The surface this nanobody covers on its target, a lipoprotein from Microbulbifer, combines a short helix, neighboring strands and the loops around them. It mixes hydrophobic side chains with polar and charged ones.

Target sequence: MMVLTIGCAQHSDSSEIVINEVTGSGTDENKTEFCSDFTVSLESAEDFFRKAKPISLKQLHDEHDYLPCYSYGTASVGSKSCTWEIRAGNTAELKCGTTVQLFACDDCLPPQ

Starting nanobody: QVQLVESGGGLVQAGGSLRLSCAASGFTLSDNEVWWYRQAPGKEREWVAAIDGDDGGTWYADSVKGRFTISRDNAKNTVYLQMNSLKPEDTAVYYCNVFKEIDEYLFEQYWGQGTQVTVSA

Computed backbone of the complex, before any changes:
Amino acid sequence: MMVLTIGCAQHSDSSEIVINEVTGSGTDENKTEFCSDFTVSLESAEDFFRKAKPISLKQLHDEHDYLPCYSYGTASVGSKSCTWEIRAGNTAELKCGTTVQLFACDDCLPPQ
Amino acid sequence: QVQLVESGGGLVQAGGSLRLSCAASGFTLSDNEVWWYRQAPGKEREWVAAIDGDDGGTWYADSVKGRFTISRDNAKNTVYLQMNSLKPEDTAVYYCNVFKEIDEYLFEQYWGQGTQVTVSA
């Protein structure tokens, strides 16, 4: 039996985010026409969370544009079932139970 | 033990006003960011407004900017959403949501049960 080594790293080393599904896309405020070419594929979601960094609420508000377009889906972190949401402007949230982490990706390409 | 209770919803004519309250018990709201969301029948929940816990910064969705004002009263441990110039499309259940910081980058979300706002034409 192999013993799992506790890596001590934050979320990225020992509790990899596994993107399972893209459930859909949506808009705030019924902005369907504005958001019509915003979608996130499974591969793009995987790439986003691989490249993204965690951010605080202050960073979200101070350093990143809010845009109404989003895609969402399911993910796993270890044995936990989670949901993700990626917004245009390269921000995201990951919800696992009652906890939430926020992310931004400075190096991500615009979604196609 | 953390509880959020929304109140102040009701039926109002288009052009009218309502003030929603989000009162907290079991913790102090003044240190935590509070968001208002709304959900209309058959639609997904959408963000409406936010107020931070630090210096009172506020942010609004474009559809409510200029009509809605979020504020807080720390003495009453309550956040308010003043809604003016209401339109039928503002009809929804309104929820407050608190981001309680666990760590710099990890939060716990708490939701109220919602209060119904109905705007008649």

At the start, the binder's CDR3 loop runs along target residues T98 to L102 and reaches across to P54 through L57. CDR1 and CDR2 meet the helix around target H61, and the framework touches target residues including E29, Y66 and Y70. Numbering is sequential along each chain and follows no antibody scheme.

All the structures and binding outcomes here are computational predictions, and none has been measured. Each variant is built from, and compared with, the best design so far, called the working design. Its changes are kept only if it comes out ahead.

Q: Binder Y105 rests on target P54, I55 and S56, while binder F107 touches L57 and L102 and forms a backbone hydrogen bond with V100. Do Y105W and F107P together improve or spoil binding?

A: They are predicted to spoil it badly. No reliable bound arrangement emerges, so the new contacts are unknown. Proline lacks a backbone NH and could disrupt pairing with the target strand, but the bulkier tryptophan may share the blame.

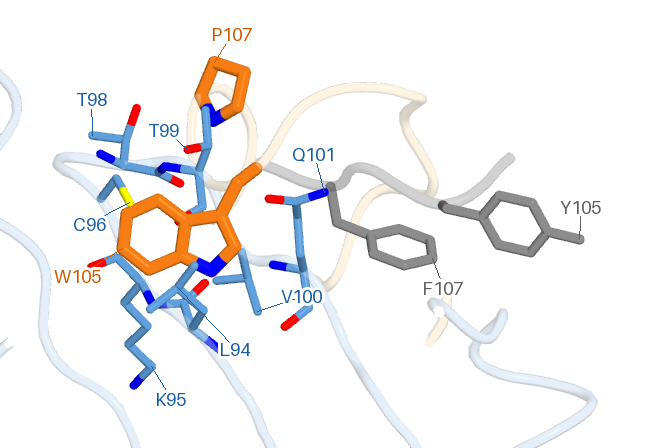
Y105W and F107P laid onto the earlier design's pose near target K95, T98 and V100, with old side chains gray, new ones orange and target residues blue. Dashes in these pictures mark polar contacts in a single prediction; the text goes by what most predictions agree on, which may be fewer bonds.

Q: In CDR3, F99 touches target L57 and V100, and Q109 hydrogen-bonds to K95, pairs with the T98 backbone and touches V100. Imagine a variant with F99L and Q109E. How would its affinity compare?

A: Its predicted affinity is higher, and it becomes the working design. The binder shifts, with L99 still against target V100 and E109 forming a salt bridge to K95 while keeping its backbone bond. Pairing an acid with that lysine is a plausible gain, though the two changes are not tested separately.

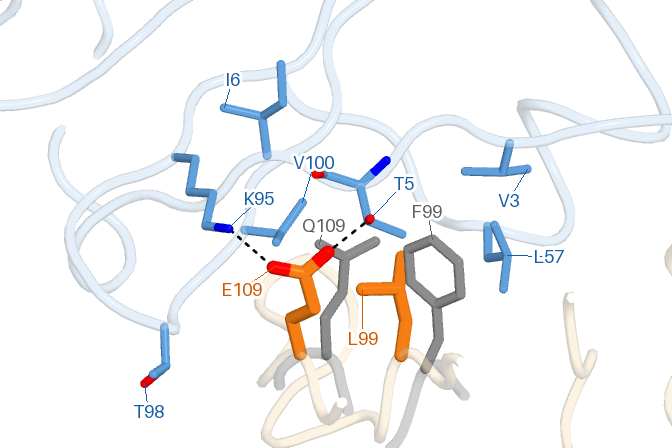
F99L and Q109E with target L57, K95, T98 and V100.

Q: G57, in the binder's CDR2, has no steady contact with the target. I'm worried G57R might wreck binding. Should I be?

A: No, it is expected to enhance binding, and the change carries forward. The arginine forms a salt bridge with target D62 on the helix. It also comes near the positive charge of target K58, but the attraction apparently outweighs that repulsion.

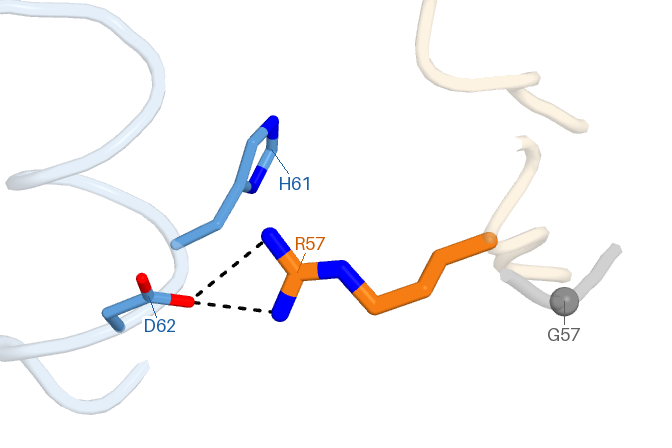
G57R with target H61 and D62.

Q: N32 in CDR1 makes no lasting target contact, while binder F107 lies against target L57, V100 and L102. Does combining N32A with F107L reduce affinity?

A: No, modelled affinity increases, and both changes join the working design. Binder L107 keeps all three hydrophobic partners and the backbone bond to V100, its neighbor L106 picks up target T99, and A32 still has no steady partner. Leucine may fit this patch more comfortably, although an indirect contribution from the alanine cannot be excluded.

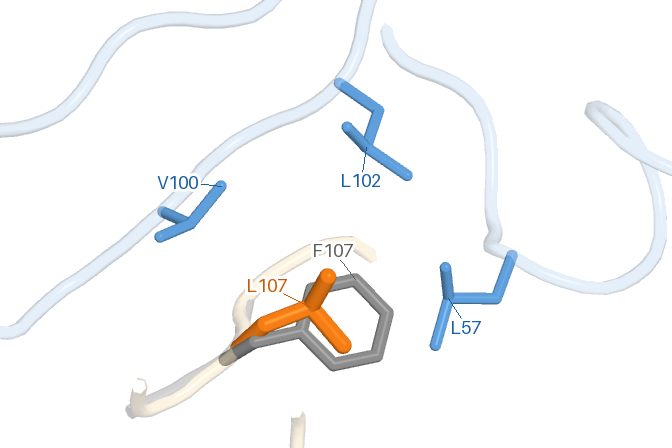
F107L with target L57, V100 and L102.

Q: Binder R57 pairs with target D62, and E108 in CDR3 touches and hydrogen-bonds to target T98. Could you tell me whether R57S with E108F tends to help or harm binding?

A: The pair is predicted to harm it. Serine loses the salt bridge, and phenylalanine leans on target T99 in place of T98. The missing charge pair is a likely cost, though either change could contribute.

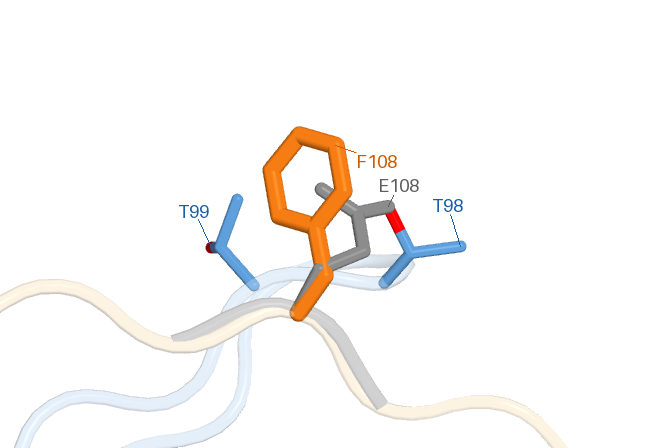
E108F with target T98 and T99.

Q: D52 in CDR2 only grazes target H61, and binder Y105 covers P54, I55 and S56. Suppose we make D52H and Y105M. Where would affinity land?

A: Below the working design's, by computation. Methionine keeps the tyrosine's partners, and histidine now presses against target H61 and hydrogen-bonds to it. However, binder E33 and W59 stop packing against H61, and binder D54 loses its salt bridge to K58 and sits near the like-charged target D62. The new contact may displace more than it adds.

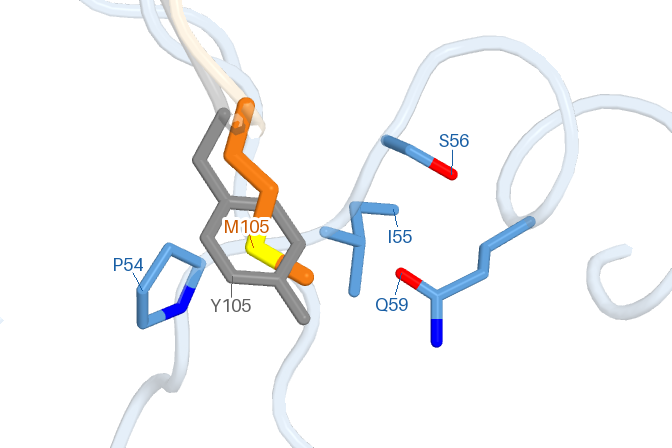
Y105M with target P54, I55, S56 and Q59.

Q: R57L puts leucine in place of the binder arginine that pairs with target D62. Should I be concerned about binding?

A: Yes, binding is predicted to worsen. The leucine finds no steady partner on the target. With only one residue changed, this suggests that hydrophobic bulk cannot stand in for a positive charge that reaches the aspartate.

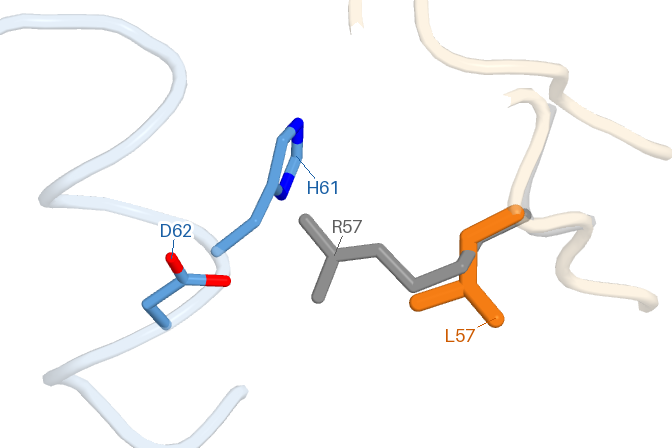
R57L with target H61 and D62.

Q: Binder L107 nestles against target L57, V100 and L102, with its backbone bonded to V100. Does L107G lower affinity?

A: Yes, predicted affinity falls sharply. Glycine keeps the backbone hydrogen bond but has no side chain to lay on the three hydrophobic residues. Backbone pairing alone appears insufficient, and the added flexibility may also loosen the loop.

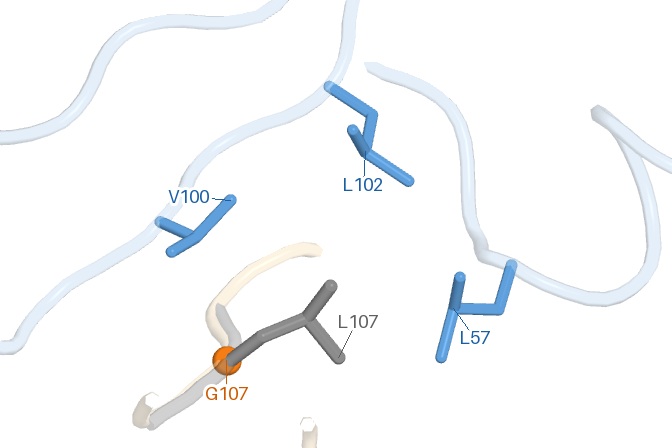
L107G with target L57, V100 and L102.

Q: Binder L107 covers that hydrophobic patch, while E109 pairs with target K95 and touches V100. Can you say whether L107D plus E109A tends to strengthen or spoil binding?

A: The pair is predicted to spoil it by a wide margin. Both backbone bonds to the target survive, but the side-chain contacts at both positions vanish. Aspartate is probably a poor match for a greasy surface, and alanine has no charge to offer the lysine.

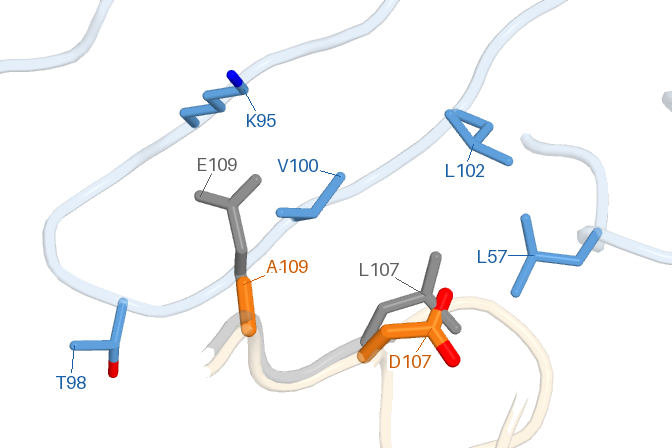
L107D and E109A with target L57, K95, T98, V100 and L102.

Q: Picture a binder differing from the working design only by Y105F, at the ring lying over target P54, I55 and S56. How does its affinity compare?

A: Computed affinity is roughly unchanged, so tyrosine stays. Phenylalanine touches the same three residues, which suggests that the tyrosine's hydroxyl group adds little here.

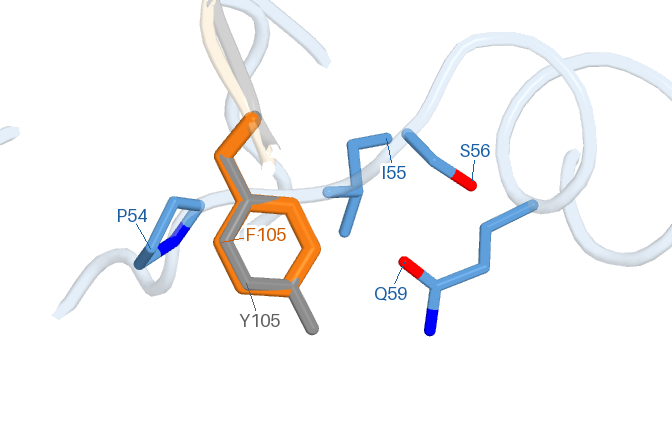
Y105F with target P54, I55, S56 and Q59.

Q: R57G returns the binder's partner for target D62 to the original glycine. Is there reason to fear for binding?

A: Yes, binding is predicted to worsen greatly. Glycine makes no steady contact, so the salt bridge is gone. This agrees with the earlier gain from arginine, although the contacts do not explain why the loss is larger than that gain.

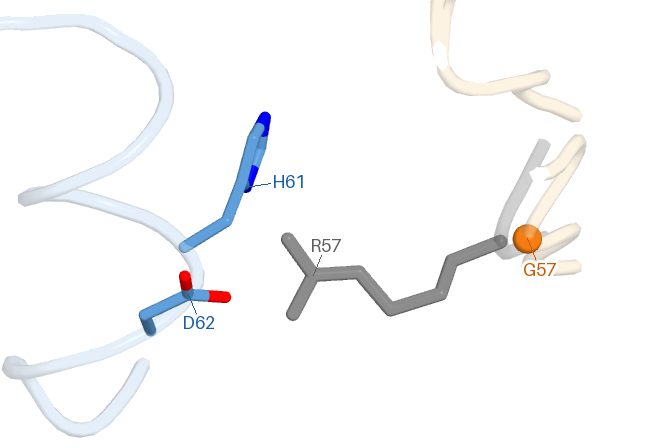
R57G with target H61 and D62.

Q: In the working design, binder L99 sits against target L57. Does L99N weaken affinity?

A: Yes, modelled affinity decreases. Asparagine only brushes target L57 and V100. It is similar to leucine in size, but its polar amide is probably less suited to these nonpolar neighbors.

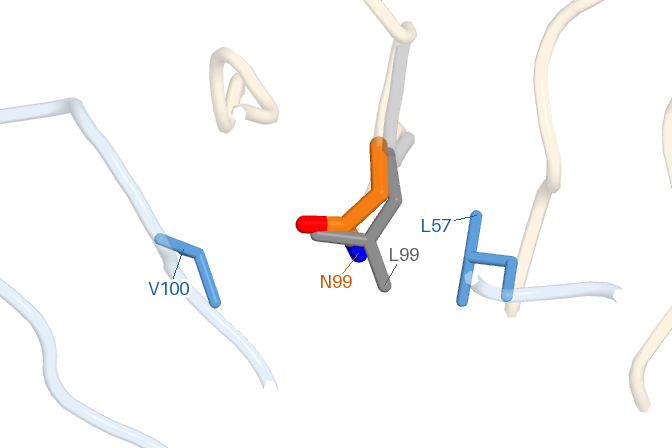
L99N with target L57 and V100.

Q: Binder R57 reaches target D62, and binder L99 meets target L57. Do R57N and L99Y together tend to improve binding or spoil it?

A: They are expected to spoil it severely. Asparagine has no stable target contact, tyrosine settles against V100, and the binder shifts, losing the packing of L106 on target T99 and of E109 on V100. The lost salt bridge and a bulky ring nudging CDR3 could both be responsible.

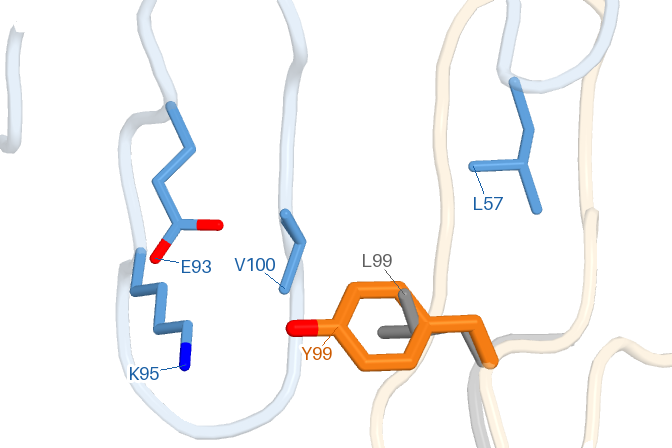
L99Y with target L57, E93, K95 and V100.

Q: Binder E108 rests on target T98 and hydrogen-bonds to it. Imagine reversing its charge with E108K. What happens to affinity?

A: Predicted affinity is comparable, and the working design keeps glutamate. Lysine still lies against T98, though without the hydrogen bond. Neither that bond nor the negative charge appears essential at this position.

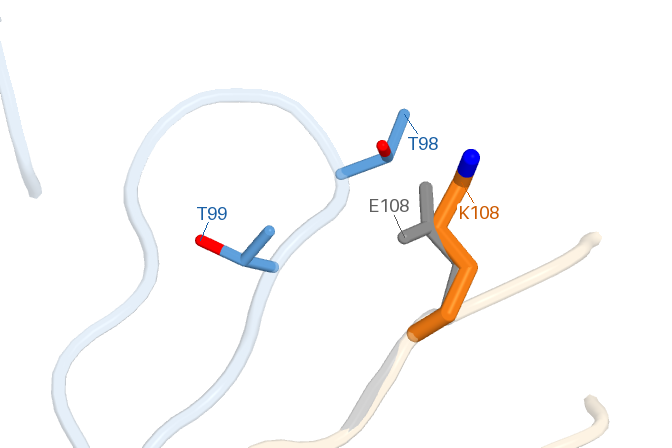
E108K with target T98 and T99.

Q: Binder L107 contacts target L57, V100 and L102, and E108 contacts T98. Should I worry that L107T with E108Y might ruin binding?

A: Yes, the prediction is a large loss. Threonine holds on to target V100, backbone bond included, but no longer reaches L57 or L102, and tyrosine moves onto T99. Given the glycine result, poorer coverage of the hydrophobic patch is a likely cause, though the tyrosine is not tested alone.

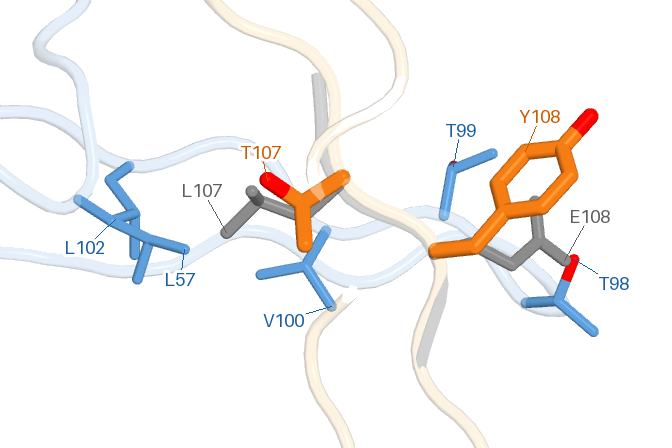
L107T and E108Y with target L57, T98, T99, V100 and L102.

Q: Binder L106 lies across target T99 and Q101, and E109 forms the salt bridge to K95. Do L106T and E109D reduce affinity?

A: Yes, computed affinity drops. Aspartate preserves the glutamate's contacts, salt bridge included, whereas threonine merely skims the strand, and binder Y105 loses touch with target S56. That points toward weaker packing, without ruling out a cost from the shorter acid.

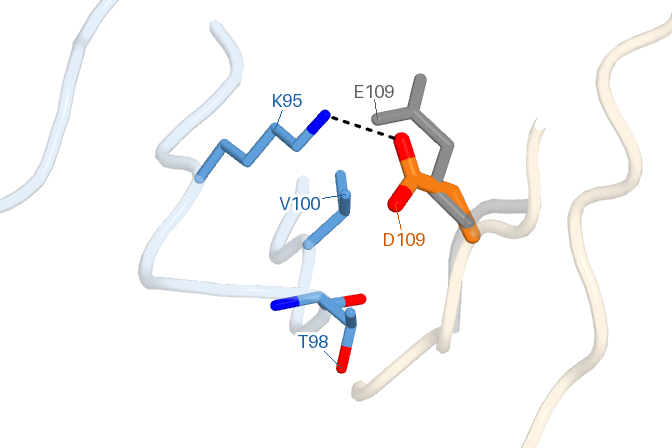
E109D with target K95, T98 and V100.

Q: D54 in CDR2 forms a salt bridge with target K58, as binder E109 does with K95. Would you expect D54Y and E109K to help or hurt?

A: They are predicted to hurt binding a great deal. Tyrosine lies against target L57 and K58, and the new lysine finds a salt bridge with target E93, but both original charge pairs are lost. The replacements apparently fail to compensate, perhaps because a positive charge near target K95 is unfavorable.

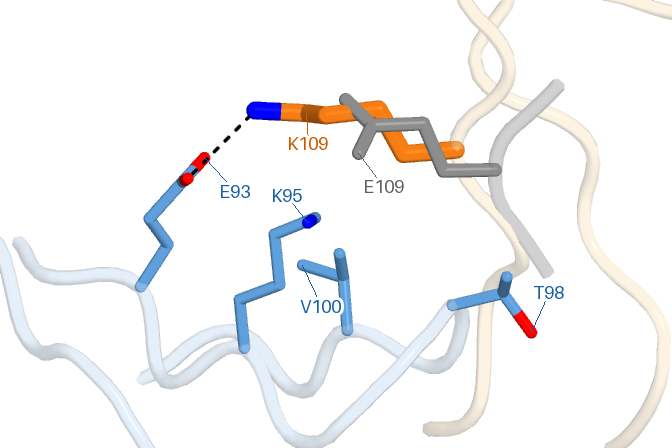
E109K with target E93, K95, T98 and V100.

Q: Binder D54 pairs with target K58, and E108 hydrogen-bonds to T98. Consider a variant with D54G and E108Q. How would its affinity stand against the working design's?

A: It is predicted to be about the same, so neither change is kept. Glycine gives up the salt bridge, while glutamine retains the T98 contacts and adds a hydrogen bond to that residue's backbone. Either the bridge to K58 matters little or the two changes offset each other.

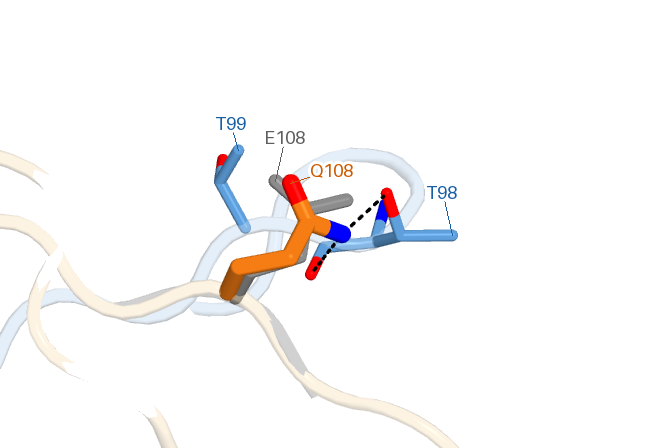
E108Q with target T98 and T99.

The best design overall carries N32A, G57R, F99L, F107L and Q109E. It is predicted to bind far better than the starting nanobody, and its interface is modelled with confidence.

Final nanobody: QVQLVESGGGLVQAGGSLRLSCAASGFTLSDAEVWWYRQAPGKEREWVAAIDGDDGRTWYADSVKGRFTISRDNAKNTVYLQMNSLKPEDTAVYYCNVLKEIDEYLLEEYWGQGTQVTVSA

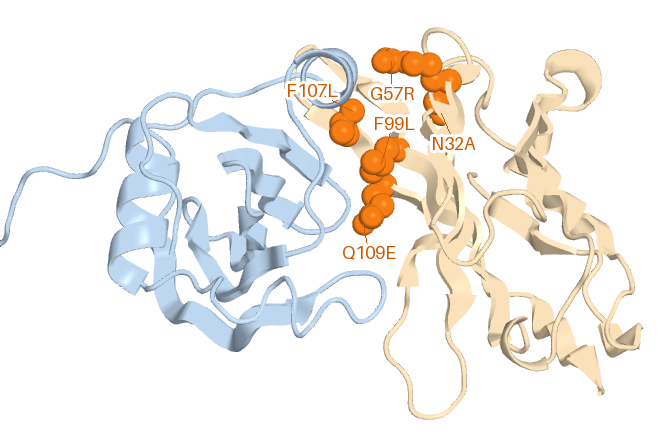
The whole final complex, with the target pale blue, the binder pale orange and side chains that differ from the start as orange spheres.

For this target, the predictions favor a CDR3 that pairs its backbone with target T98 and V100 while covering the hydrophobic patch of L57, V100 and L102. Binder position 107 is central to that fit and wants a substantial nonpolar side chain, with leucine in the best design. Leucines at binder positions 99 and 106 appear to support the packing, and either tyrosine or phenylalanine serves at 105.

Around that core, the predictions favor two charge pairs. Arginine at binder position 57, facing target D62, has the clearest support because it is tested alone. Glutamate at 109, facing target K95, also looks preferred, although it is only ever changed alongside another residue. Binder position 108 is more forgiving, accepting lysine alone or glutamine together with D54G.

The predictions argue against replacing binder R57 with a neutral residue, stripping the side chain from 107 or putting asparagine at 99. On the less direct evidence of paired changes, they also discourage proline or polar residues at 107, tyrosine at 99, threonine at 106, and alanine or lysine at 109.